Scientist: What is the target, and where does the binder sit?

Colleague: It is the energy transducer TonB from Flavobacteriaceae, possibly just one domain. The site lies mostly along its strands, with a helix and loops alongside. The structures and every change in binding come from computation, not measurement.

Scientist: The target sequence is: MSEKITAYVNKNFNKDLGSELGLSGINRINILFQINTKGDIVNIQARAPHPKLEEEAKAIIKSLPKMQPGTQRGKPVNVNYALPIIFQVQN

The starting minibinder, 64 residues long, is: SPKLTKEDVEEMLEFFEEEVEKGNFGGVLPDSDGKKILQLPENPENPKEEFEEFKKKAEEYLKQ

Predicted starting complex, target first:
Amino acid sequence: MSEKITAYVNKNFNKDLGSELGLSGINRINILFQINTKGDIVNIQARAPHPKLEEEAKAIIKSLPKMQPGTQRGKPVNVNYALPIIFQVQN
Amino acid sequence: SPKLTKEDVEEMLEFFEEEVEKGNFGGVLPDSDGKKILQLPENPENPKEEFEEFKKKAEEYLKQ
Repeated sequence: MSEKITAYVNKNFNKDLGSELGLSGINRINILFQINTKGDIVNIQARAPHPKLEEEAKAIIKSLPKMQPGTQRGKPVNVNYALPIIFQVQN
Repeated sequence: SPKLTKEDVEEMLEFFEEEVEKGNFGGVLPDSDGKKILQLPENPENPKEEFEEFKKKAEEYLKQ
């Protein structure tokens, strides 16, 4: 699941945004969120070098299709996710 | 792909610790490629001990 979410974010992330914001080199975005027992994505937080990157990351996570909730012993459970996005800004 | 930094891991652990305090024990900590996953079970037999072990494994990841 985390590999699919990472691939989705990398596919949808605006790769030009870093250079448009004047960033260079290796940049990091840390995304934190929950998938609740209903499969909804909640409690989305993002930390990035620029607020616009934080907004972009949150928007992409909000655009994920509704996820299947995690299960344990056949019961749906909340799952916390941390998702690092690390990218090279081309200038 | 670049490795998670100490700051990355600490921020993620802080988030998980806050959720553990609320009774939400599950957690997934992928590497930067989303491949190497440390996983904290949602219904741990000993929540505090298992969270401490999860933190320990995250710290060992940083040493690699």

What does F15D+S32Q do to this binder?

Colleague: Binder Phe15, in the first helix, rests against target Leu32, Phe33 and Asn80, while its loop residue Ser32 touches target Ile86. The candidate is predicted to bind worse. It cannot be placed reliably, so a penalty for putting charge on a nonpolar patch is only a guess.

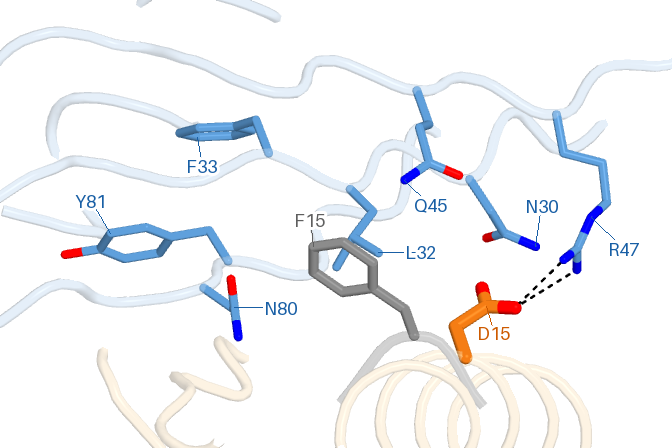
F15D is shown with the old side chain in gray, the new one in orange, and target residues including Leu32, Phe33 and Asn80 in blue. Throughout, dashed lines are the polar contacts of just the one model drawn; some don't hold up in repeat predictions, and the text doesn't count them.

Scientist: And F15Y, at that same patch?

Colleague: It is predicted to be neutral, so the starting design remains the incumbent. Tyrosine still lies against target Leu32 and Asn80 and hydrogen-bonds to the Phe33 backbone. That bond may only repay the cost of taking the hydroxyl out of water.

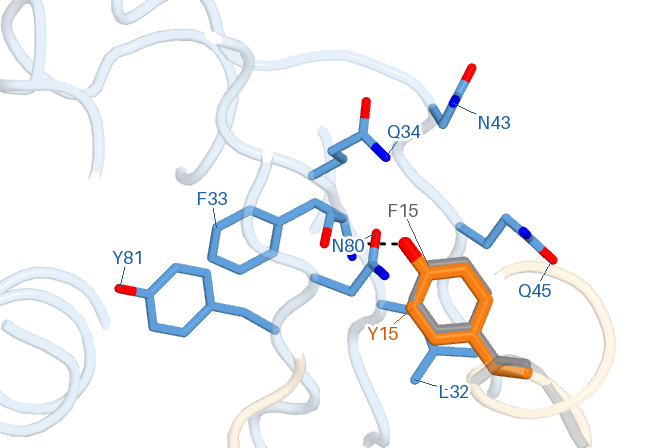
F15Y is shown near target Leu32, Phe33 and Asn80.

Scientist: What about F15M+P30L?

Colleague: Besides Phe15, this changes binder Pro30, a strand residue touching target Ser2 and Ala82. It is predicted to stabilize the complex greatly and becomes the incumbent. Met15 reaches target Asn30, Ile31, Leu32, Gln45, Ala46 and Arg47. Leu30 meets target Ser2 and Leu83 and pairs its backbone with Ala82. Unlike proline, leucine has a backbone NH, which may extend the strand pairing, though the two replacements share the credit.

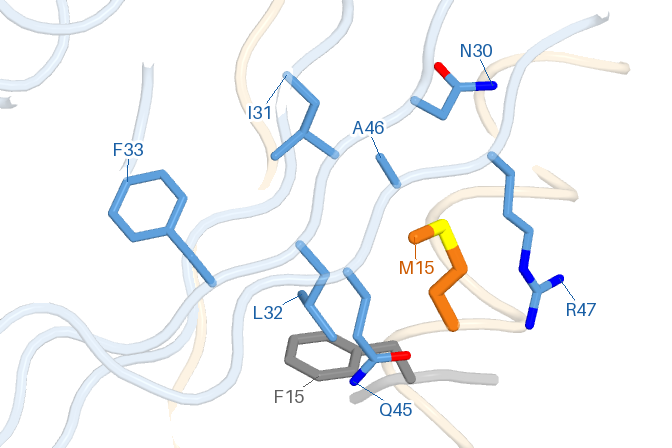
F15M is shown with target Asn30, Ile31, Leu32, Gln45 and Arg47.

Scientist: How does M12S fare?

Colleague: Met12, in the binder helix, covers target Asn30, Ala82, Leu83 and Pro84. The candidate matches the incumbent in silico and is not kept. Serine hydrogen-bonds to target Asn30, and binder Glu11 gains a salt bridge to target Arg47, perhaps offsetting the lost packing.

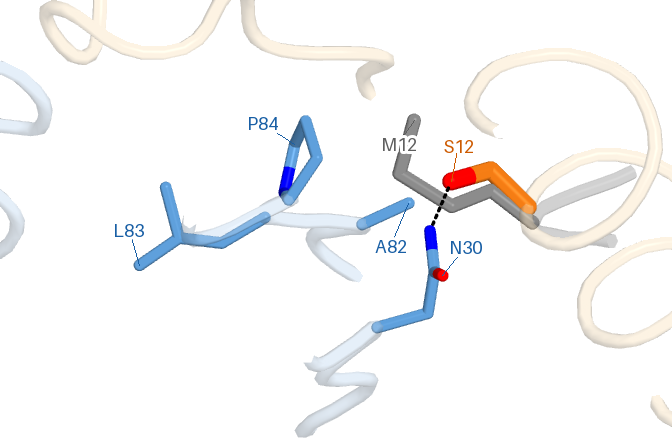
M12S is shown beside target Asn30, Ala82, Leu83 and Pro84.

Scientist: And L30K+N43I?

Colleague: Binder Leu30 contacts target Ser2, Ala82 and Leu83, while the binder's loop residue Asn43 only grazes target Gln72. The pair is predicted to be strongly deleterious. Lys30 keeps the backbone bond and Ile43 meets target Gln72 and Val77, but binder Gly34 and Lys36 lose target Ser2. A charge beside target Leu83 may be costly, though neither replacement is isolated.

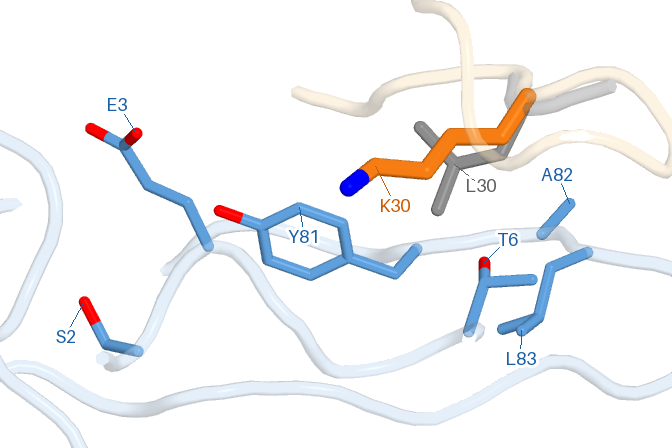
L30K is shown with target Ser2, Tyr81, Ala82 and Leu83.

Scientist: What happens with E11D+M15F?

Colleague: Glu11, in the binder helix, hydrogen-bonds to target Asn30 and touches Arg47, and Met15 spans the patch around target Leu32. Predicted binding is about the same, so the incumbent stays. Asp11 forms a salt bridge with target Arg47, and Phe15 contacts target Leu32, Phe33, Gln45 and Asn80. This hints that Leu30 supplied much of the earlier gain, unless Asp11 is masking a loss.

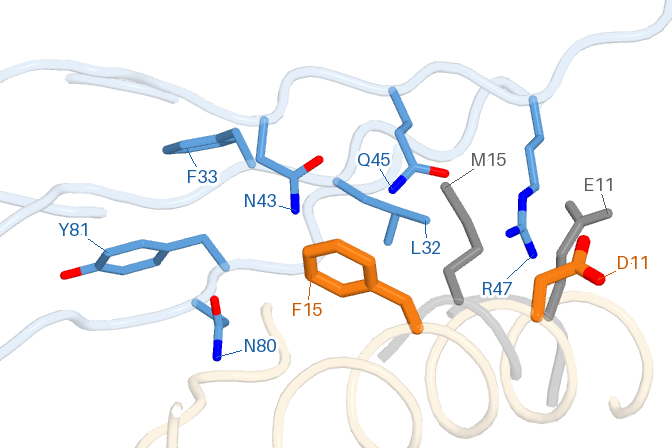
E11D+M15F is shown near target Leu32, Phe33, Arg47 and Asn80.

Scientist: What of G27V+L30D?

Colleague: Both lie in the binder strand, where Gly27 brushes target Val79 and Asn80, and Leu30 contacts target Ser2, Ala82 and Leu83. The candidate underperforms badly in silico. No trustworthy arrangement emerges, so contacts cannot explain it. Valine might crowd the strand, or aspartate might resist burial.

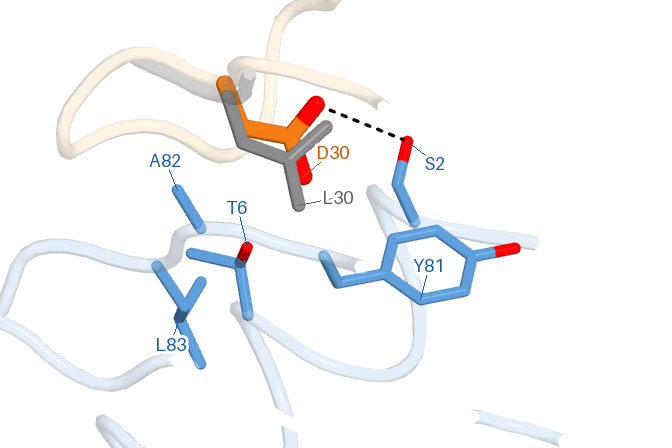
L30D is shown with target Ser2, Tyr81, Ala82 and Leu83.

Scientist: And P2K+N24D?

Colleague: These are binder loop positions. Pro2 leans on target Ile86, and Asn24 has a backbone hydrogen bond with target Asn80. The pair is predicted to destabilize the complex markedly. Lys2 finds no lasting partner, and Asp24 only skims target Gln34 and Asn80. Either lost anchor could be responsible.

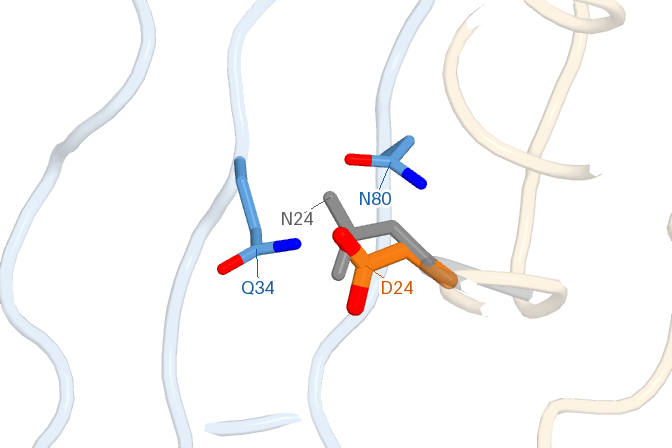
N24D is shown beside target Gln34 and Asn80.

Scientist: How about D8E+N43Q?

Colleague: Asp8, in the binder helix, forms a salt bridge with target Arg28, and binder Asn43 hardly reaches target Gln72. This candidate is predicted to bind far worse. Gln43 stays marginal, Glu8 touches Arg28 without the bridge, and binder Pro2 loses target Ile86. The charge is unchanged, so the acid's reach may matter.

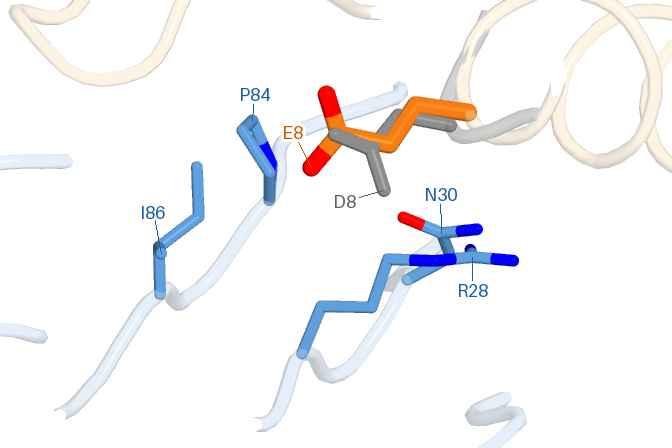
D8E is shown with target Arg28, Asn30, Pro84 and Ile86.

Scientist: What does F16L+G26A do?

Colleague: Binder Phe16 touches target Asn80 from the helix, and Gly26, in a binder loop, pairs with that residue's backbone. The candidate outperforms the incumbent in silico and replaces it. Leu16 settles against target Leu32 and Ala82, while Ala26 keeps the backbone bonds and adds contact with target Val79. Extra nonpolar packing at either position plausibly helps.

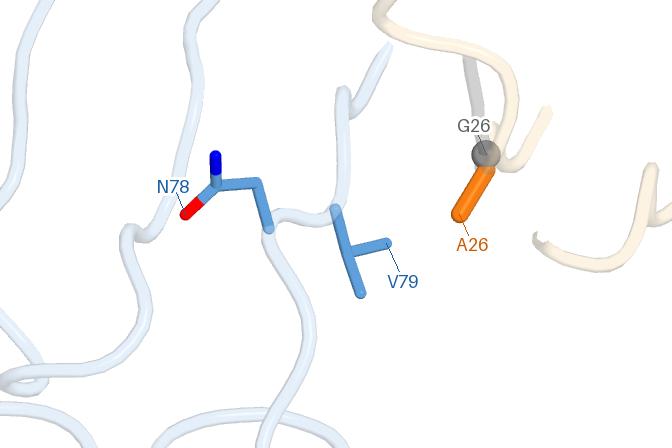
G26A is shown next to target Asn78 and Val79.

Scientist: And E14Y+M15L?

Colleague: In the binder helix, Glu14 has a salt bridge to target Arg47, and Met15 covers target Asn30, Ile31, Leu32, Gln45 and Arg47. The prediction is strongly deleterious. Tyr14 merely rests on Arg47, binder Glu18 also loses its bridge there, and Leu15 misses target Asn30 and Ile31. Lost charge pairing and shorter reach may both contribute.

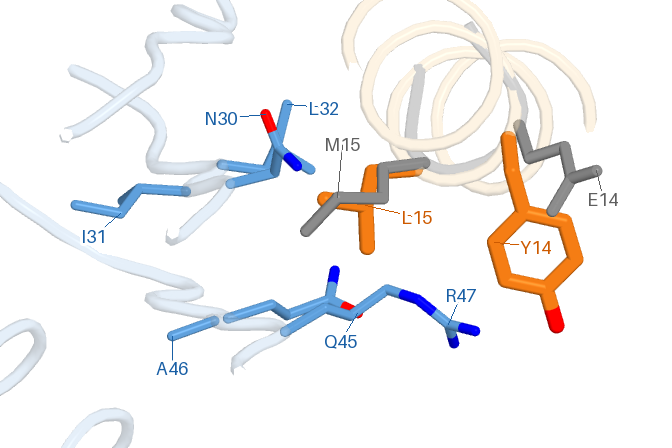
E14Y+M15L is shown with target Asn30, Ile31, Leu32 and Arg47.

Scientist: What about K36S alone?

Colleague: Lys36, in a binder loop, touches target Ser2. The replacement is predicted to be beneficial and is carried forward. Serine has no persistent target contact, but binder Gly34 gains a backbone hydrogen bond to target Thr6, Lys35 meets target Glu3, and Leu30 packs against target Ala82. The smaller residue may let the loop settle against the target helix.

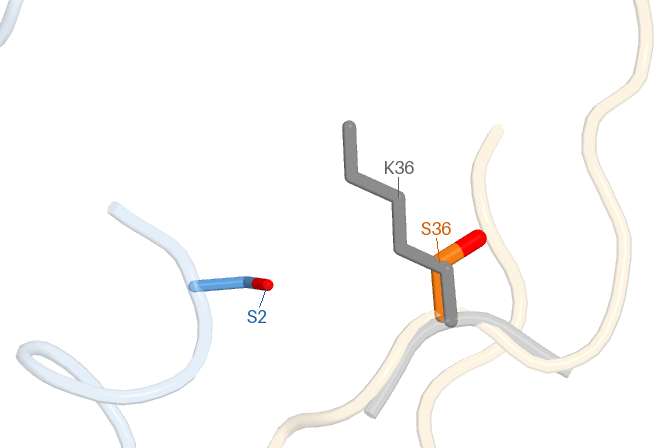
K36S is shown near target Ser2.

Scientist: How does E19S+E42T compare?

Colleague: Glu19, in the binder helix, touches target Leu32 and Asn80 and hydrogen-bonds to target Asn43 and Gln45. Glu42, in a binder loop, contacts target Val77 and has a backbone bond with Gln72. The candidate underperforms by a wide margin in silico. Ser19 scarcely reaches the target, and Thr42 keeps Gln72 but loses Val77. The new side chains may be too short.

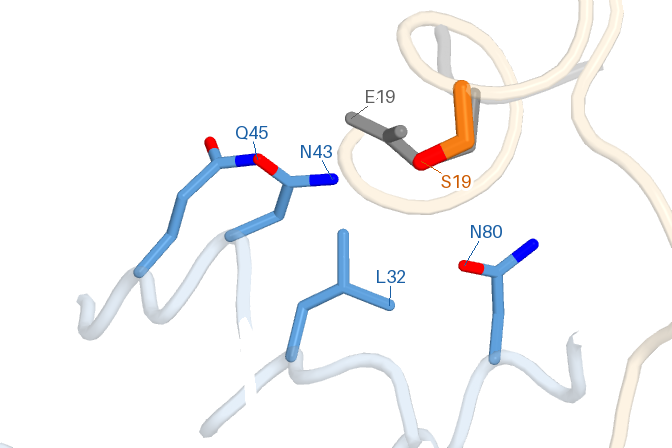
E19S is shown with target Leu32, Asn43, Gln45 and Asn80.

Scientist: And T5W+D8Q?

Colleague: Binder Thr5 grazes target Arg28 from a loop, and Asp8 holds the salt bridge to it. Together the replacements are predicted to destabilize the complex severely. The binder shifts, with Trp5 on the patch around target Leu32 and Gln8 against target Gln45. Binder Pro2 and Leu4 leave target Ile86 and Pro84. Tryptophan's broad contact apparently fails to repay those losses and the missing bridge.

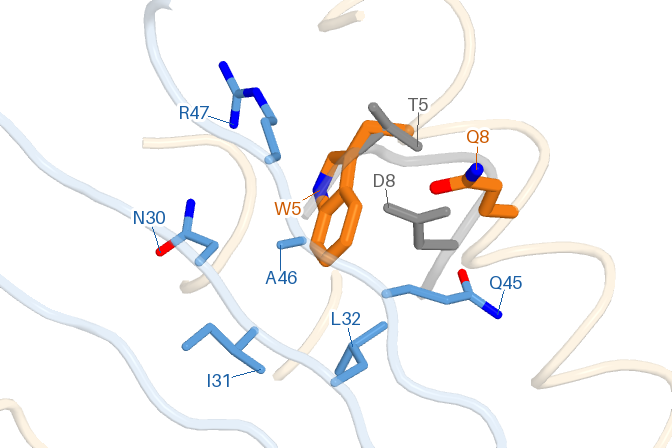
T5W+D8Q is shown near target Asn30, Leu32, Gln45 and Arg47, with the old binder laid onto the new pose.

Scientist: What does V28A do?

Colleague: Val28, in the binder strand, pairs its backbone with target Asn80 and Ala82 and lies against Tyr81. The alanine version is predicted to bind worse. All those contacts persist, so they do not explain the result, though alanine may bury less of the tyrosine ring.

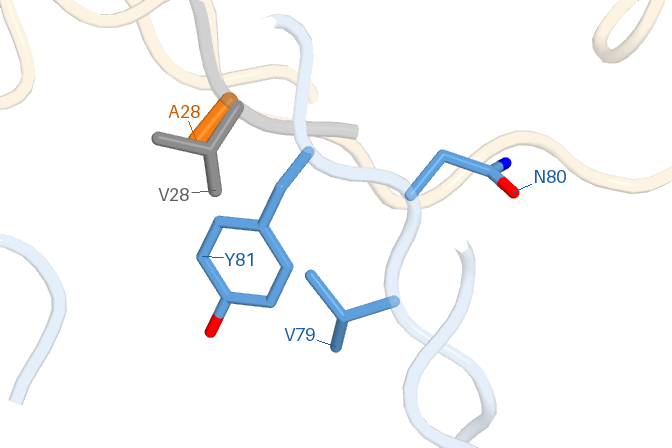
V28A is shown beside target Val79, Asn80 and Tyr81.

Scientist: And D8S+E11H?

Colleague: Binder Asp8 pairs with target Arg28, while Glu11 engages target Asn30 and Arg47. The combination is predicted to be highly deleterious. Ser8 has a backbone hydrogen bond with target Asn30 but no salt bridge, and His11 makes only glancing contact. Removing acids beside two arginines probably spoils the charge match.

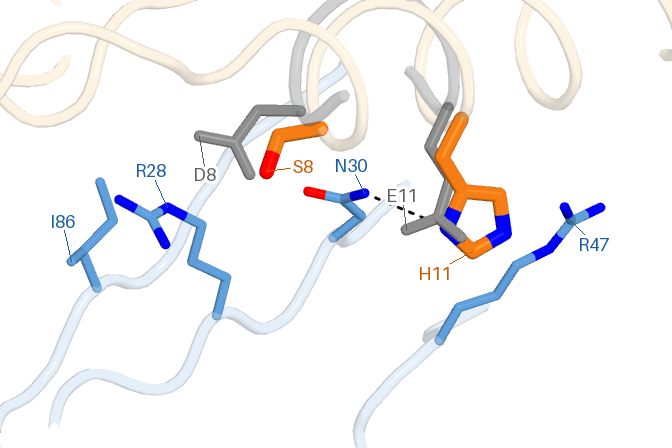
D8S+E11H is shown with target Arg28, Asn30 and Arg47.

Scientist: Which design comes out best overall?

Colleague: The one carrying F15M+F16L+G26A+P30L+K36S, which is predicted to bind far better than the start, with a confidently modelled interface. Its sequence is: SPKLTKEDVEEMLEMLEEEVEKGNFAGVLLDSDGKSILQLPENPENPKEEFEEFKKKAEEYLKQ

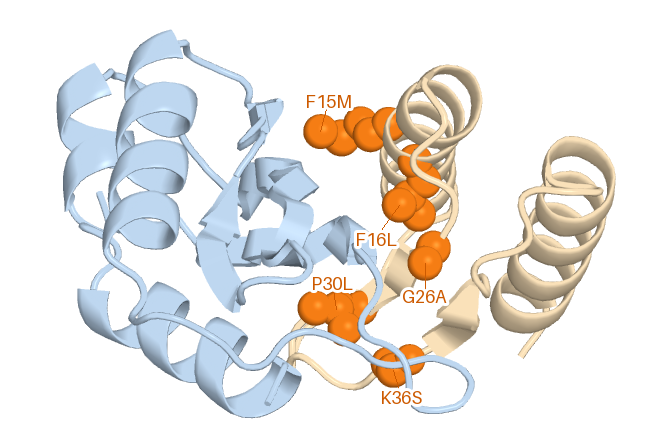
The final complex is shown with the target in pale blue, the binder in pale orange, and side chains that differ from the start as orange spheres.

Scientist: So what does this target want from a binder?

Colleague: The predictions favor backbone pairing from binder positions 26, 28 and 30 to target Asn80 and Ala82, with nonpolar side chains there: alanine, valine and leucine. On the binder helix they favor Met15 and Leu16 over target Leu32, though aromatics appear tolerated at 15, as does serine at 12. Acids surround that patch, with Asp8 facing target Arg28, Glu11, Glu14 and Glu18 near target Arg47, and Glu19 reaching target Asn43 and Gln45. Serine is preferred to lysine at binder position 36.

They disfavor shrinking binder Val28. They also argue against charge at binder position 30, aspartate or leucine at 15, replacing Asp8, removing the other helix acids, and disturbing the loop contacts of Pro2, Asn24 and Glu42. Those warnings come from paired replacements, so each is less certain on its own.